A nanobody against a DsrE family protein from Weissella soli

The target is a DsrE family protein from Weissella soli, and the binder is a nanobody. Residues are numbered sequentially along each chain as shown.

Target: MDVIFHIDETIKWPTVLSNLKHMNEWYKQTGTTGTIELLINGEAVEQAMKASDVNFTEMIDRNIKIAVCQNSLDQRQIAKEDLKDAVSLVVPSGVVELAIKQQQGYSYIKP

Starting binder, the first reference: DVQLVESGGGLVQPGGSLRLSCAASESTLSRYTMAWYRQGPGEQRELVAVISKKGDTWYADSVKGRFTISRDNAKNMVYLLMSNLRPEDTAVYYCNRLFFGPWGQGTQVTVSS

In silico complex, binder last:
């Protein structure tokens, strides 16, 4: 089962982190396999910066793929070099990534 | 760095109320999603409440229905109204931009009979 989580508002980080933790726990408990991806766009890209102390450790430890929208970074003048090492990839457009993954059969979750 | 000053803590009996204040001298707080955190004795700092730039709020389960975060952008202030306080609410309370450091001194809240 492949899932893509979407965050675009800073206030949603506590909920999104909790939901990612619960989804990963369910995968382990049920033996479910597949990709869990988090797509970060909008203002939420600020928490993907090294300067932010959002804890990405649980996501790294659980092999959650972290994708960041290039357009959102450009709008905020955030360089790729300023992103946490945990960021798996930078995609040209967040909305396009969401559309592509859903076409590939990913379940879309926006908490 | 934003210099933030927390105030309004003190000693209060269980069931009591306190209002904490957060002020900044060099920064316009209205530009940020702001948060209150707390750190109890020997514990890690935990997120308590969040208020977005638009005024949307989030609360940790342990404080829902008892705590209210608010902001006054004209005064450049953020507040935490704590009601029905319990001994487990005893902590140093910190205000900051959500998920950014560094940390100020905080304000001590002690709930004891």
């Amino acid at each position: 089962m492949d899932v893509i989580f979407h965050i675009d508002e800073t206030i949603k980080w506590p909920t999104v982190l909790s939901n990612l933790k619960h989804m990963n726990e369910w995968y382990k408990q049920t033996g479910t396999t597949g990709t869990i991806e988090l797509l970060i766009n909008g203002e939420a890209v600020e928490q993907a910066m090294k300067a932010s102390d959002v804890n990405f450790t649980e996501m790294i430890d659980r092999n959650i793929k972290i994708a960041v929208c290039q357009n959102s970074l450009d709008q905020r003048q955030i360089a790729k070099e300023d992103l946490k090492d945990a960021v798996s990839l930078v995609v040209p457009s967040g909305v396009v990534e969401l559309a592509i993954k859903q076409q590939q059969g990913y379940s879309y979750i926006k908490p | 760095d934003v210099q933030l000053v927390e105030s309004g803590g003190g000693l209060v009996q269980p069931g009591g109320s306190l209002r904490l204040s957060c002020a900044a001298s060099e920064s316009t707080l209205s530009r940020y999603t702001m948060a209150w955190y707390r750190q109890g004795p020997g514990e890690q700092r935990e997120l308590v409440a969040v208020i977005s730039k638009k005024g949307d709020t989030w609360y940790a389960d342990s404080v829902k229905g008892r705590f209210t975060i608010s902001r006054d952008n004209a005064k450049n202030m953020v507040y935490l109204l704590m009601s029905n306080l319990r001994p487990e609410d005893t902590a140093v309370y910190y205000c900051n931009r959500l998920f950014f450091g560094p940390w100020g001194q905080g304000t001590q809240v002690t709930v004891s009979s």

Structures and binding effects alike are computed, not measured: each call rests on how a structure prediction model rated the interface.

1. Owing to the mutations aspartate 56 to methionine, tryptophan 58 to tyrosine and leucine 98 to threonine, the complex is predicted to weaken. The first two positions are in CDR2 and the third is in CDR3. Neither the starting binder nor this candidate has a dependable predicted pose, so no contacts can explain the drop. The starting binder remains the reference.

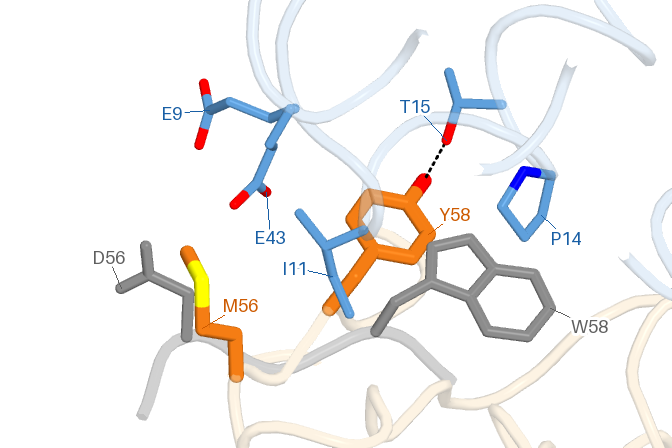
Tryptophan 58 to tyrosine and aspartate 56 to methionine, with old side chains in gray, new ones in orange, and target residues including Glu9, Ile11 and Glu43 in blue. Dashes in these pictures mark polar contacts in a single prediction; the discussion ignores those that don't recur across predictions.

2. The binder is changed by tryptophan 58 to lysine, phenylalanine 100 to methionine and glycine 101 to arginine. What follows for predicted binding is a large enhancement, and this candidate becomes the reference. A confident pose now appears. Lys58 lies against the target's Ile11, and Met100, in CDR3, against its Glu46, Ala51 and Ser52. Next to it, Arg101 forms a salt bridge with the target's Asp53, a side-chain hydrogen bond to the backbone of Lys50 and a backbone pairing with Ala51. The new positive charge facing Asp53 probably helps, though the three mutations are not separated.

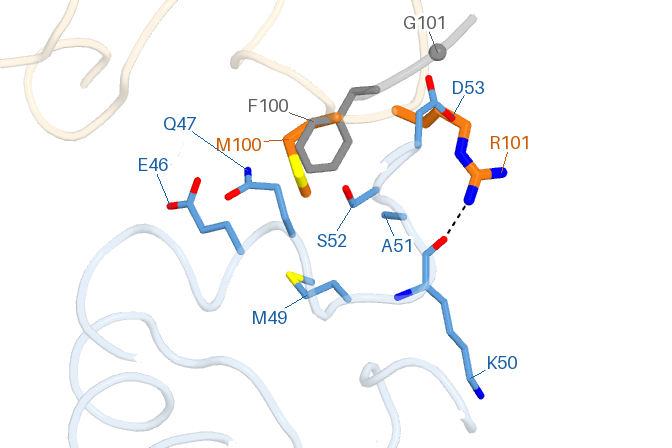
Phenylalanine 100 to methionine and glycine 101 to arginine, near the target's Glu46, Lys50, Ala51, Ser52 and Asp53.

3. Affinity of the binder for the target following tyrosine 32 to leucine, lysine 58 to tyrosine and methionine 100 to phenylalanine is predicted to decrease sharply against the reference, which stays. In the reference, Tyr32 of CDR1 and Met100 both rest on the target's Glu46, while Lys58 covers Ile11. The candidate has no confident pose, so all of these contacts are in doubt. Phenylalanine is more rigid than methionine and may fit less well at 100, but the shared blame cannot be divided.

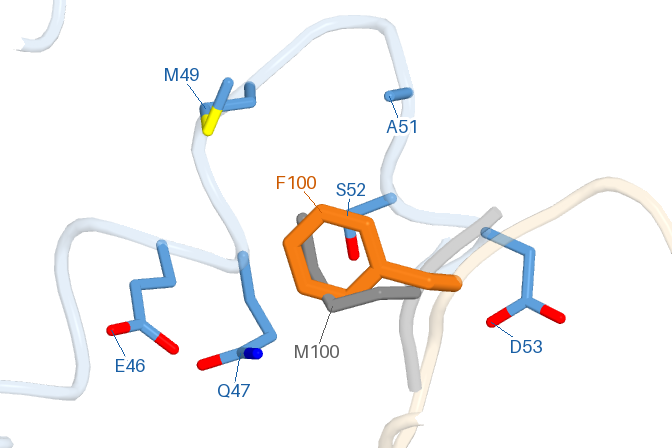
Methionine 100 to phenylalanine, near the target's Glu46, Gln47, Ala51 and Ser52.

4. After tyrosine 32 to arginine, lysine 58 to aspartate and arginine 101 to serine, the binder is predicted to bind more loosely, and the reference is kept. The pose survives. Arg32 gains a salt bridge with the target's Glu46, but Asp58 has little contact with Ile11. Ser101 keeps the backbone pairing with Ala51 and adds a side-chain hydrogen bond to that residue's backbone, yet the salt bridge with Asp53 is gone. Short, neutral serine cannot replace arginine's charge, which may outweigh the gain at 32.

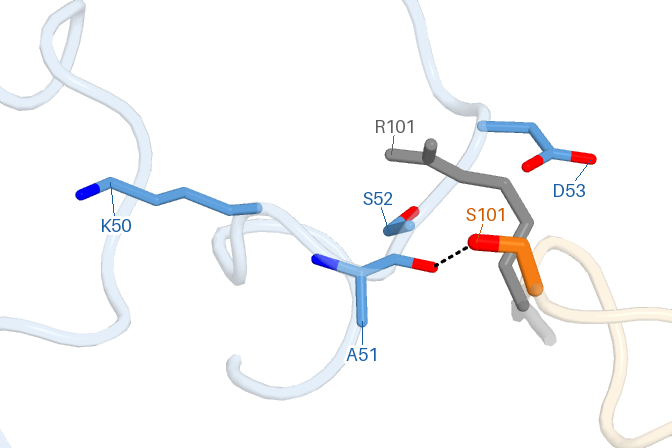
Arginine 101 to serine, near the target's Lys50, Ala51, Ser52 and Asp53.

5. Tyrosine 32 to arginine, threonine 33 to isoleucine, phenylalanine 99 to tryptophan and methionine 100 to leucine in the binder are together expected to lower affinity for the target by a wide margin. The reference stands. There, the side chain of Thr33 in CDR1 hydrogen-bonds to the target's Glu43. Phe99 in CDR3 packs against Thr10, Trp13, Pro14, Gln47 and Val54, while its backbone bonds to Ser52 and Asp53. None of this can be placed confidently in the candidate. Tryptophan's extra bulk may not suit the space phenylalanine fills, though any of the four changes could contribute.

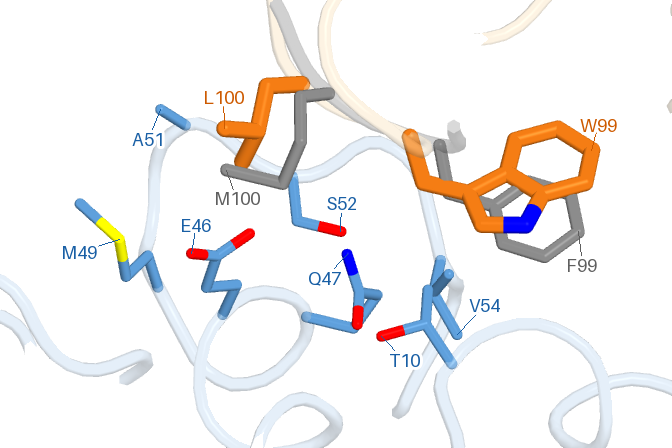
Phenylalanine 99 to tryptophan and methionine 100 to leucine, near the target's Thr10, Glu46, Gln47, Ala51 and Val54.

6. Owing to lysine 53 to arginine, lysine 58 to isoleucine and methionine 100 to phenylalanine, the complex is predicted to weaken greatly, so the reference is unchanged. Its Lys53, in CDR2, sits close to the target's Arg76, an unfavorable pairing of like charges. Arginine keeps that positive charge and so offers no obvious relief. The confident pose is lost, along with the packing of Lys58 on Ile11 and of Met100 on Glu46, Ala51 and Ser52, and the contacts do not show which change matters most.

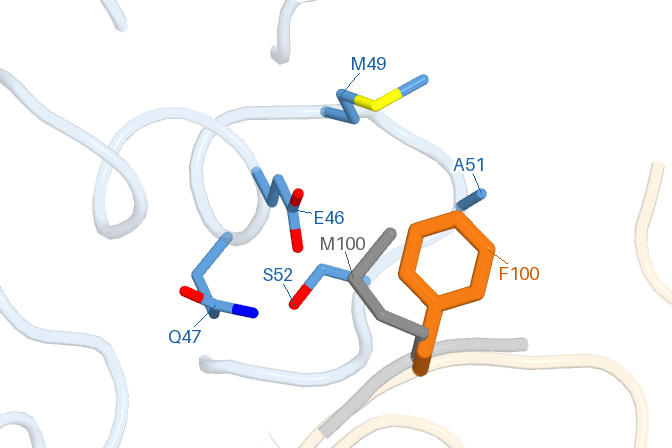
Methionine 100 to phenylalanine, near the target's Glu46, Gln47, Met49, Ala51 and Ser52.

7. The binder is changed by tyrosine 32 to glycine, threonine 33 to valine, arginine 97 to glycine and arginine 101 to threonine. What follows for predicted binding is severe impairment, and the reference remains. Arg97 has no steady contact there, but the other three positions touch the target's Glu46, Glu43 and Asp53 respectively. With no confident pose, those contacts cannot be counted on. Threonine carries no charge to pair with Asp53, a likely part of the loss.

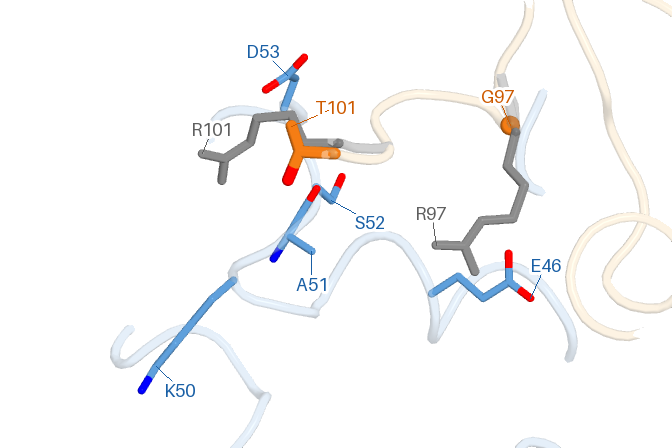
Arginine 101 to threonine and arginine 97 to glycine, laid onto the earlier design's pose near the target's Glu46, Lys50, Ala51 and Asp53.

8. Affinity of the binder for the target following tyrosine 32 to phenylalanine, lysine 53 to tyrosine, leucine 98 to phenylalanine and phenylalanine 99 to tyrosine is predicted to fall far below that of the reference, which is retained. In that reference, Leu98 of CDR3 packs on the target's Thr10 and Ile11, and its backbone hydrogen-bonds to Gln47. The candidate loses the confident pose. Phenylalanine is bulkier than leucine and may crowd position 98, but four simultaneous changes leave this open.

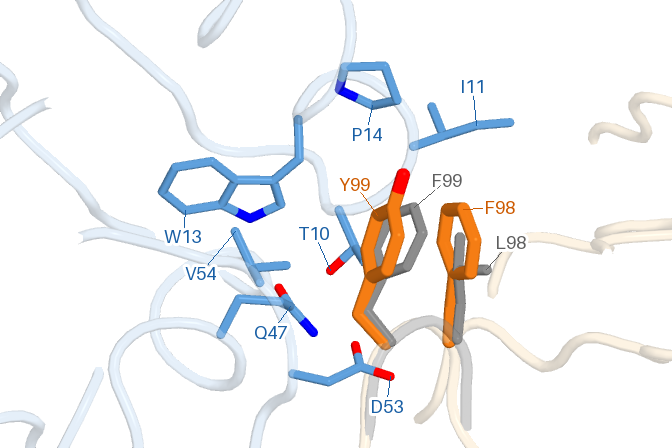
Phenylalanine 99 to tyrosine and leucine 98 to phenylalanine, near the target's Thr10, Ile11, Trp13, Pro14 and Gln47.

9. After threonine 33 to isoleucine, leucine 98 to methionine and phenylalanine 99 to leucine, the binder is predicted to bind much more loosely, and the reference holds. No confident pose remains to preserve the Thr33 bond to the target's Glu43, or the packing of Leu98 and Phe99 around Thr10. Isoleucine's side chain cannot hydrogen-bond to Glu43, which may contribute, as may the loss of the aromatic ring at 99.

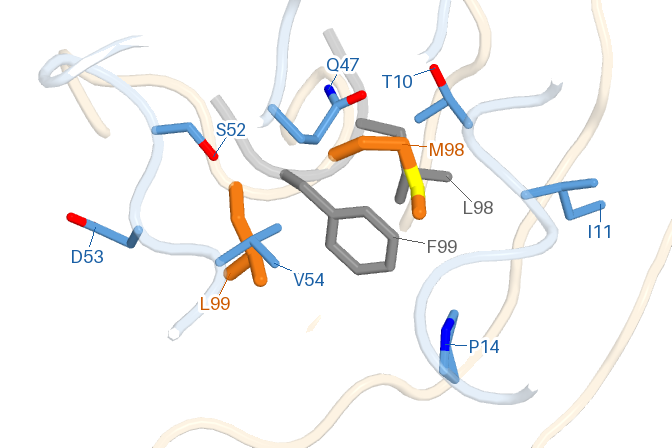
Phenylalanine 99 to leucine and leucine 98 to methionine, near the target's Thr10, Ile11, Pro14, Gln47 and Val54.

10. Lysine 53 to serine, aspartate 56 to glutamate and phenylalanine 99 to tyrosine in the binder are together expected to raise affinity for the target, and this candidate becomes the reference. Ser53 makes only slight contact with the target's Glu43, but the like-charge approach of Lys53 to Arg76 is gone, a plausible source of the gain. Tyr99 keeps its backbone bonds and most of its packing, losing Trp13. Arg97 now forms a salt bridge with Glu46, while Leu98 gives up Ile11. Glu56 sits near Glu9, an unfavorable like charge. The separate contributions are unknown.

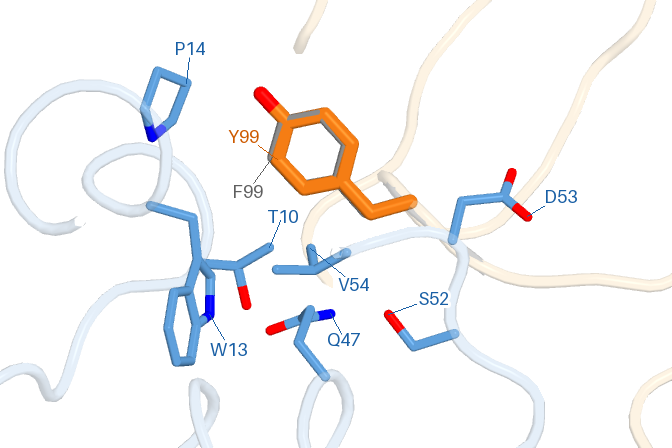
Phenylalanine 99 to tyrosine, near the target's Thr10, Trp13, Pro14, Gln47 and Val54.

11. Owing to threonine 33 to arginine, arginine 97 to aspartate, leucine 98 to asparagine and arginine 101 to lysine, the complex is predicted to weaken greatly. The reference from candidate 10 stays. Its Arg97 pairs with the target's Glu46, and its Arg101 pairs with Asp53 and hydrogen-bonds to the backbone of Lys50 and Ser52. The candidate has no confident pose. Aspartate at 97 would put a negative charge where arginine met Glu46, a probable penalty, though not an isolated one.

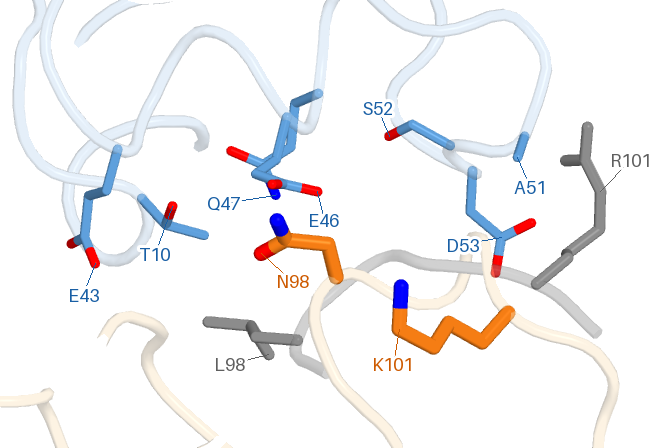
Arginine 101 to lysine and leucine 98 to asparagine, laid onto the earlier design's pose near the target's Thr10, Gln47, Ala51 and Asp53.

12. The binder is changed by serine 53 to arginine, leucine 98 to tyrosine and arginine 101 to serine. What follows for predicted binding is a large impairment, leaving the reference in place. Serine at 101 kept a pose in candidate 4, but here the confident pose disappears, so serine alone need not be the cause. Arg53 restores a positive charge in the region of the target's Arg76, which may add to the harm.

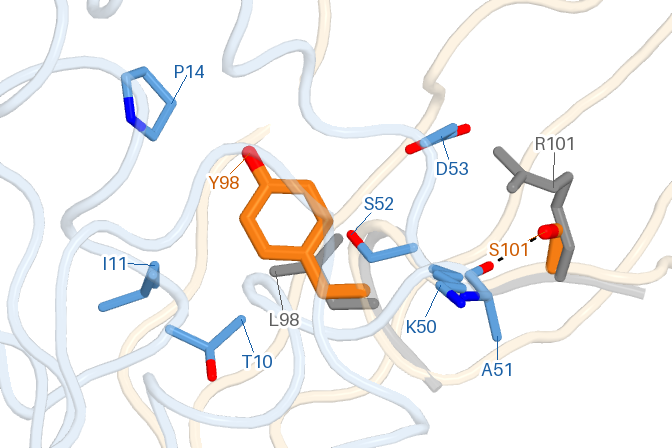
Arginine 101 to serine and leucine 98 to tyrosine, near the target's Thr10, Ile11, Lys50, Ala51 and Asp53.

13. Affinity of the binder for the target following tyrosine 32 to phenylalanine, leucine 98 to tyrosine, tyrosine 99 to phenylalanine and arginine 101 to histidine is predicted to decrease sharply against the reference, which stays. This time the pose holds. Phe32 still rests on the target's Glu46, Tyr98 adds packing on Ile11 and Pro14, and Phe99 exchanges Thr10 for Trp13. Glu56 also reaches Ile11. His101 retains the backbone pairing with Ala51 but has no salt bridge with Asp53. That lost charge pairing is the clearest deficit, though it may not explain the full size of the drop.

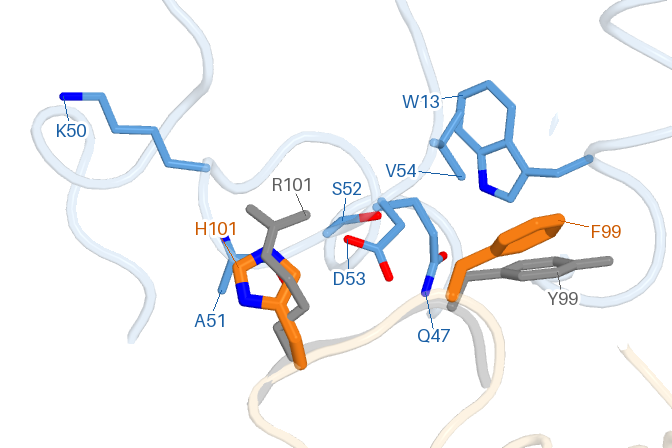
Tyrosine 99 to phenylalanine and arginine 101 to histidine, near the target's Trp13, Gln47, Ala51, Asp53 and Val54.

14. After tyrosine 32 to phenylalanine, leucine 98 to arginine and tyrosine 99 to threonine, the binder is predicted to bind far more loosely, and the reference is kept. Its Tyr99 packs on the target's Thr10, Pro14, Gln47 and Val54, with Leu98 also on Thr10. The candidate has no confident pose. Threonine is too small to cover what the tyrosine ring covers, a likely contributor alongside the charge introduced at 98.

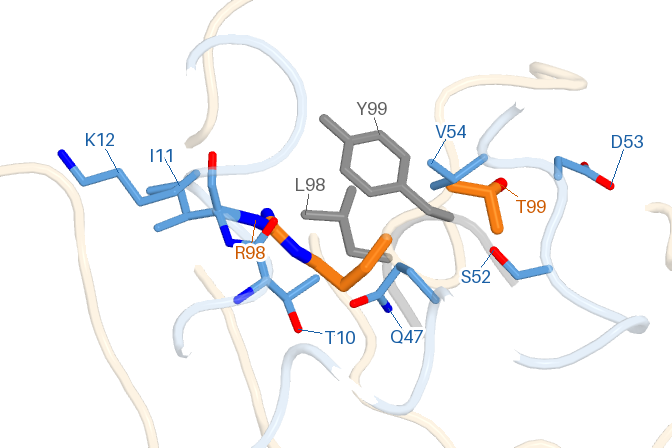
Tyrosine 99 to threonine and leucine 98 to arginine, near the target's Thr10, Ile11, Gln47, Asp53 and Val54.

15. Tyrosine 32 to glutamate, threonine 33 to serine, glutamate 56 to aspartate and arginine 101 to valine in the binder are together expected to lower affinity for the target, so the reference remains. The pose persists. Ser33 keeps the hydrogen bond to the target's Glu43, Asp56 no longer crowds Glu9, and Leu98 regains Ile11. Against this, Glu32 sits near Glu46, and Val101 keeps its backbone pairing and packing but loses the salt bridge with Asp53. Unfavorable charge changes at 32 and 101 probably outweigh the small gains.

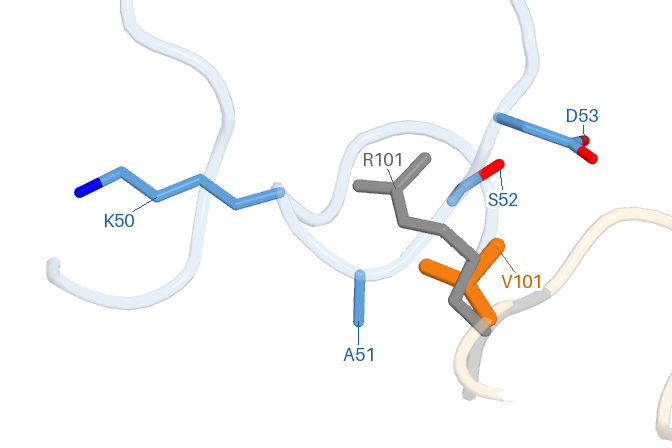
Arginine 101 to valine, near the target's Lys50, Ala51, Ser52 and Asp53.

16. Owing to tyrosine 32 to phenylalanine, threonine 33 to serine, methionine 34 to isoleucine and arginine 97 to histidine, the complex is predicted to strengthen, and this candidate becomes the reference. Phe32 packs on the target's Arg76 as well as Glu46. Ser33 keeps its side-chain bond to Glu43 and adds one from its backbone. His97 exchanges the salt bridge with Glu46 for a hydrogen bond and packing. Position 34 has no steady contact before or after. Elsewhere, the backbones of Arg31 and Ser53 bond to Arg76 and Glu43, and Leu98 packs on Ile11. The broader set of contacts plausibly accounts for the gain, without singling out one mutation.

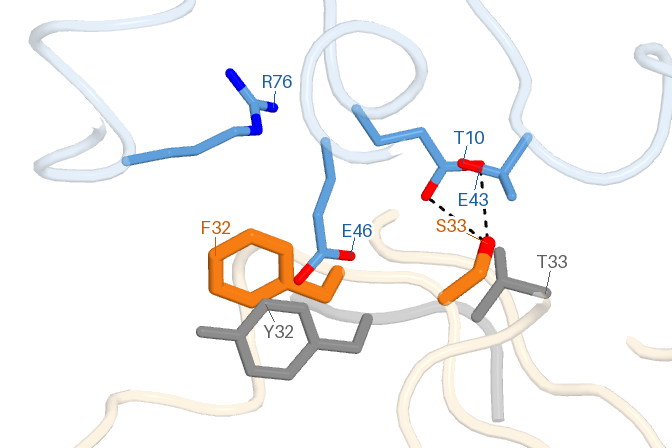
Tyrosine 32 to phenylalanine and threonine 33 to serine, near the target's Thr10, Glu43, Glu46 and Arg76.

17. The binder is changed by serine 53 to tyrosine, leucine 98 to isoleucine and arginine 101 to alanine. What follows for predicted binding is a large impairment, and the reference from candidate 16 stays. There, Ser53 bonds to the target's Glu43 through both backbone and side chain, and Arg101 holds Asp53. The confident pose is lost. Alanine can supply neither the charge nor the side-chain hydrogen bonds of arginine, a likely but not isolated cause.

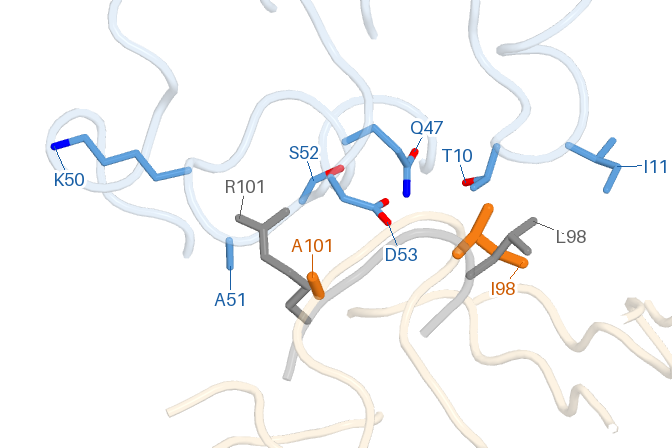
Arginine 101 to alanine and leucine 98 to isoleucine, near the target's Thr10, Ile11, Gln47, Ala51 and Asp53.

18. Affinity of the binder for the target following arginine 31 to lysine, phenylalanine 32 to leucine and arginine 101 to glutamine is predicted to decrease sharply against the reference, which is not replaced. In it, Arg31 packs on the target's Gln75 and Arg76 and hydrogen-bonds to the backbone of Gln75 through its side chain, while Phe32 packs on Glu46 and Arg76. No confident pose remains. Glutamine is polar but uncharged, so it cannot form arginine's salt bridge with Asp53, which may be part of the loss.

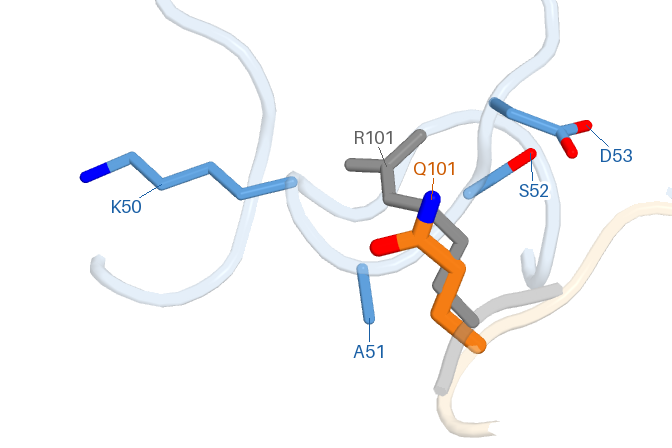
Arginine 101 to glutamine, near the target's Lys50, Ala51, Ser52 and Asp53.

The overall best is candidate 16, predicted to bind far better than the starting binder.

Final binder: DVQLVESGGGLVQPGGSLRLSCAASESTLSRFSIAWYRQGPGEQRELVAVISSKGETKYADSVKGRFTISRDNAKNMVYLLMSNLRPEDTAVYYCNHLYMRPWGQGTQVTVSS

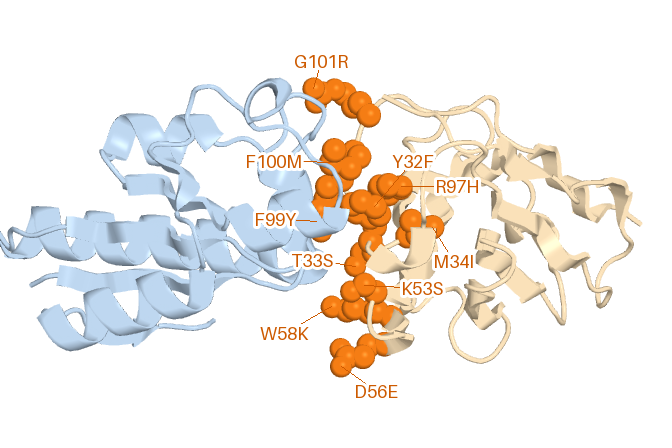
The whole final complex, with the target in pale blue, the binder in pale orange and the side chains that differ from the start as orange spheres.

What this target wants from a binder, as far as the predictions favor anything, is a CDR3 that follows the loop from Met49 to Val54, supported by CDR1 and CDR2. Arginine at 101 is the most consistent feature: it pairs with Asp53, and every replacement tried, even lysine, belongs to a candidate predicted to be weaker, though never alone. Position 99 favors a phenylalanine or tyrosine ring; tryptophan, leucine and threonine all coincide with lost poses. Methionine suits 100 better than phenylalanine or leucine in the sets tried, and leucine at 98 has no successful substitute, whether larger, polar or charged.

Around Glu46, an aromatic residue at 32 and arginine or histidine at 97 are favored, while acidic residues there are best avoided. Phenylalanine at 32 also appears in candidates predicted to be weaker, so it is compatible rather than sufficient. Position 33 favors the small hydroxyl side chains of threonine or serine facing Glu43. Serine at 53 seems preferable to a positive charge near Arg76, and arginine at 31 is worth keeping, though its one replacement came with other mutations. Lysine at 58 can cover Ile11, whereas aspartate hardly does. Glutamate at 56 remains a possible weak point because it lies near Glu9, and no candidate tests that position alone.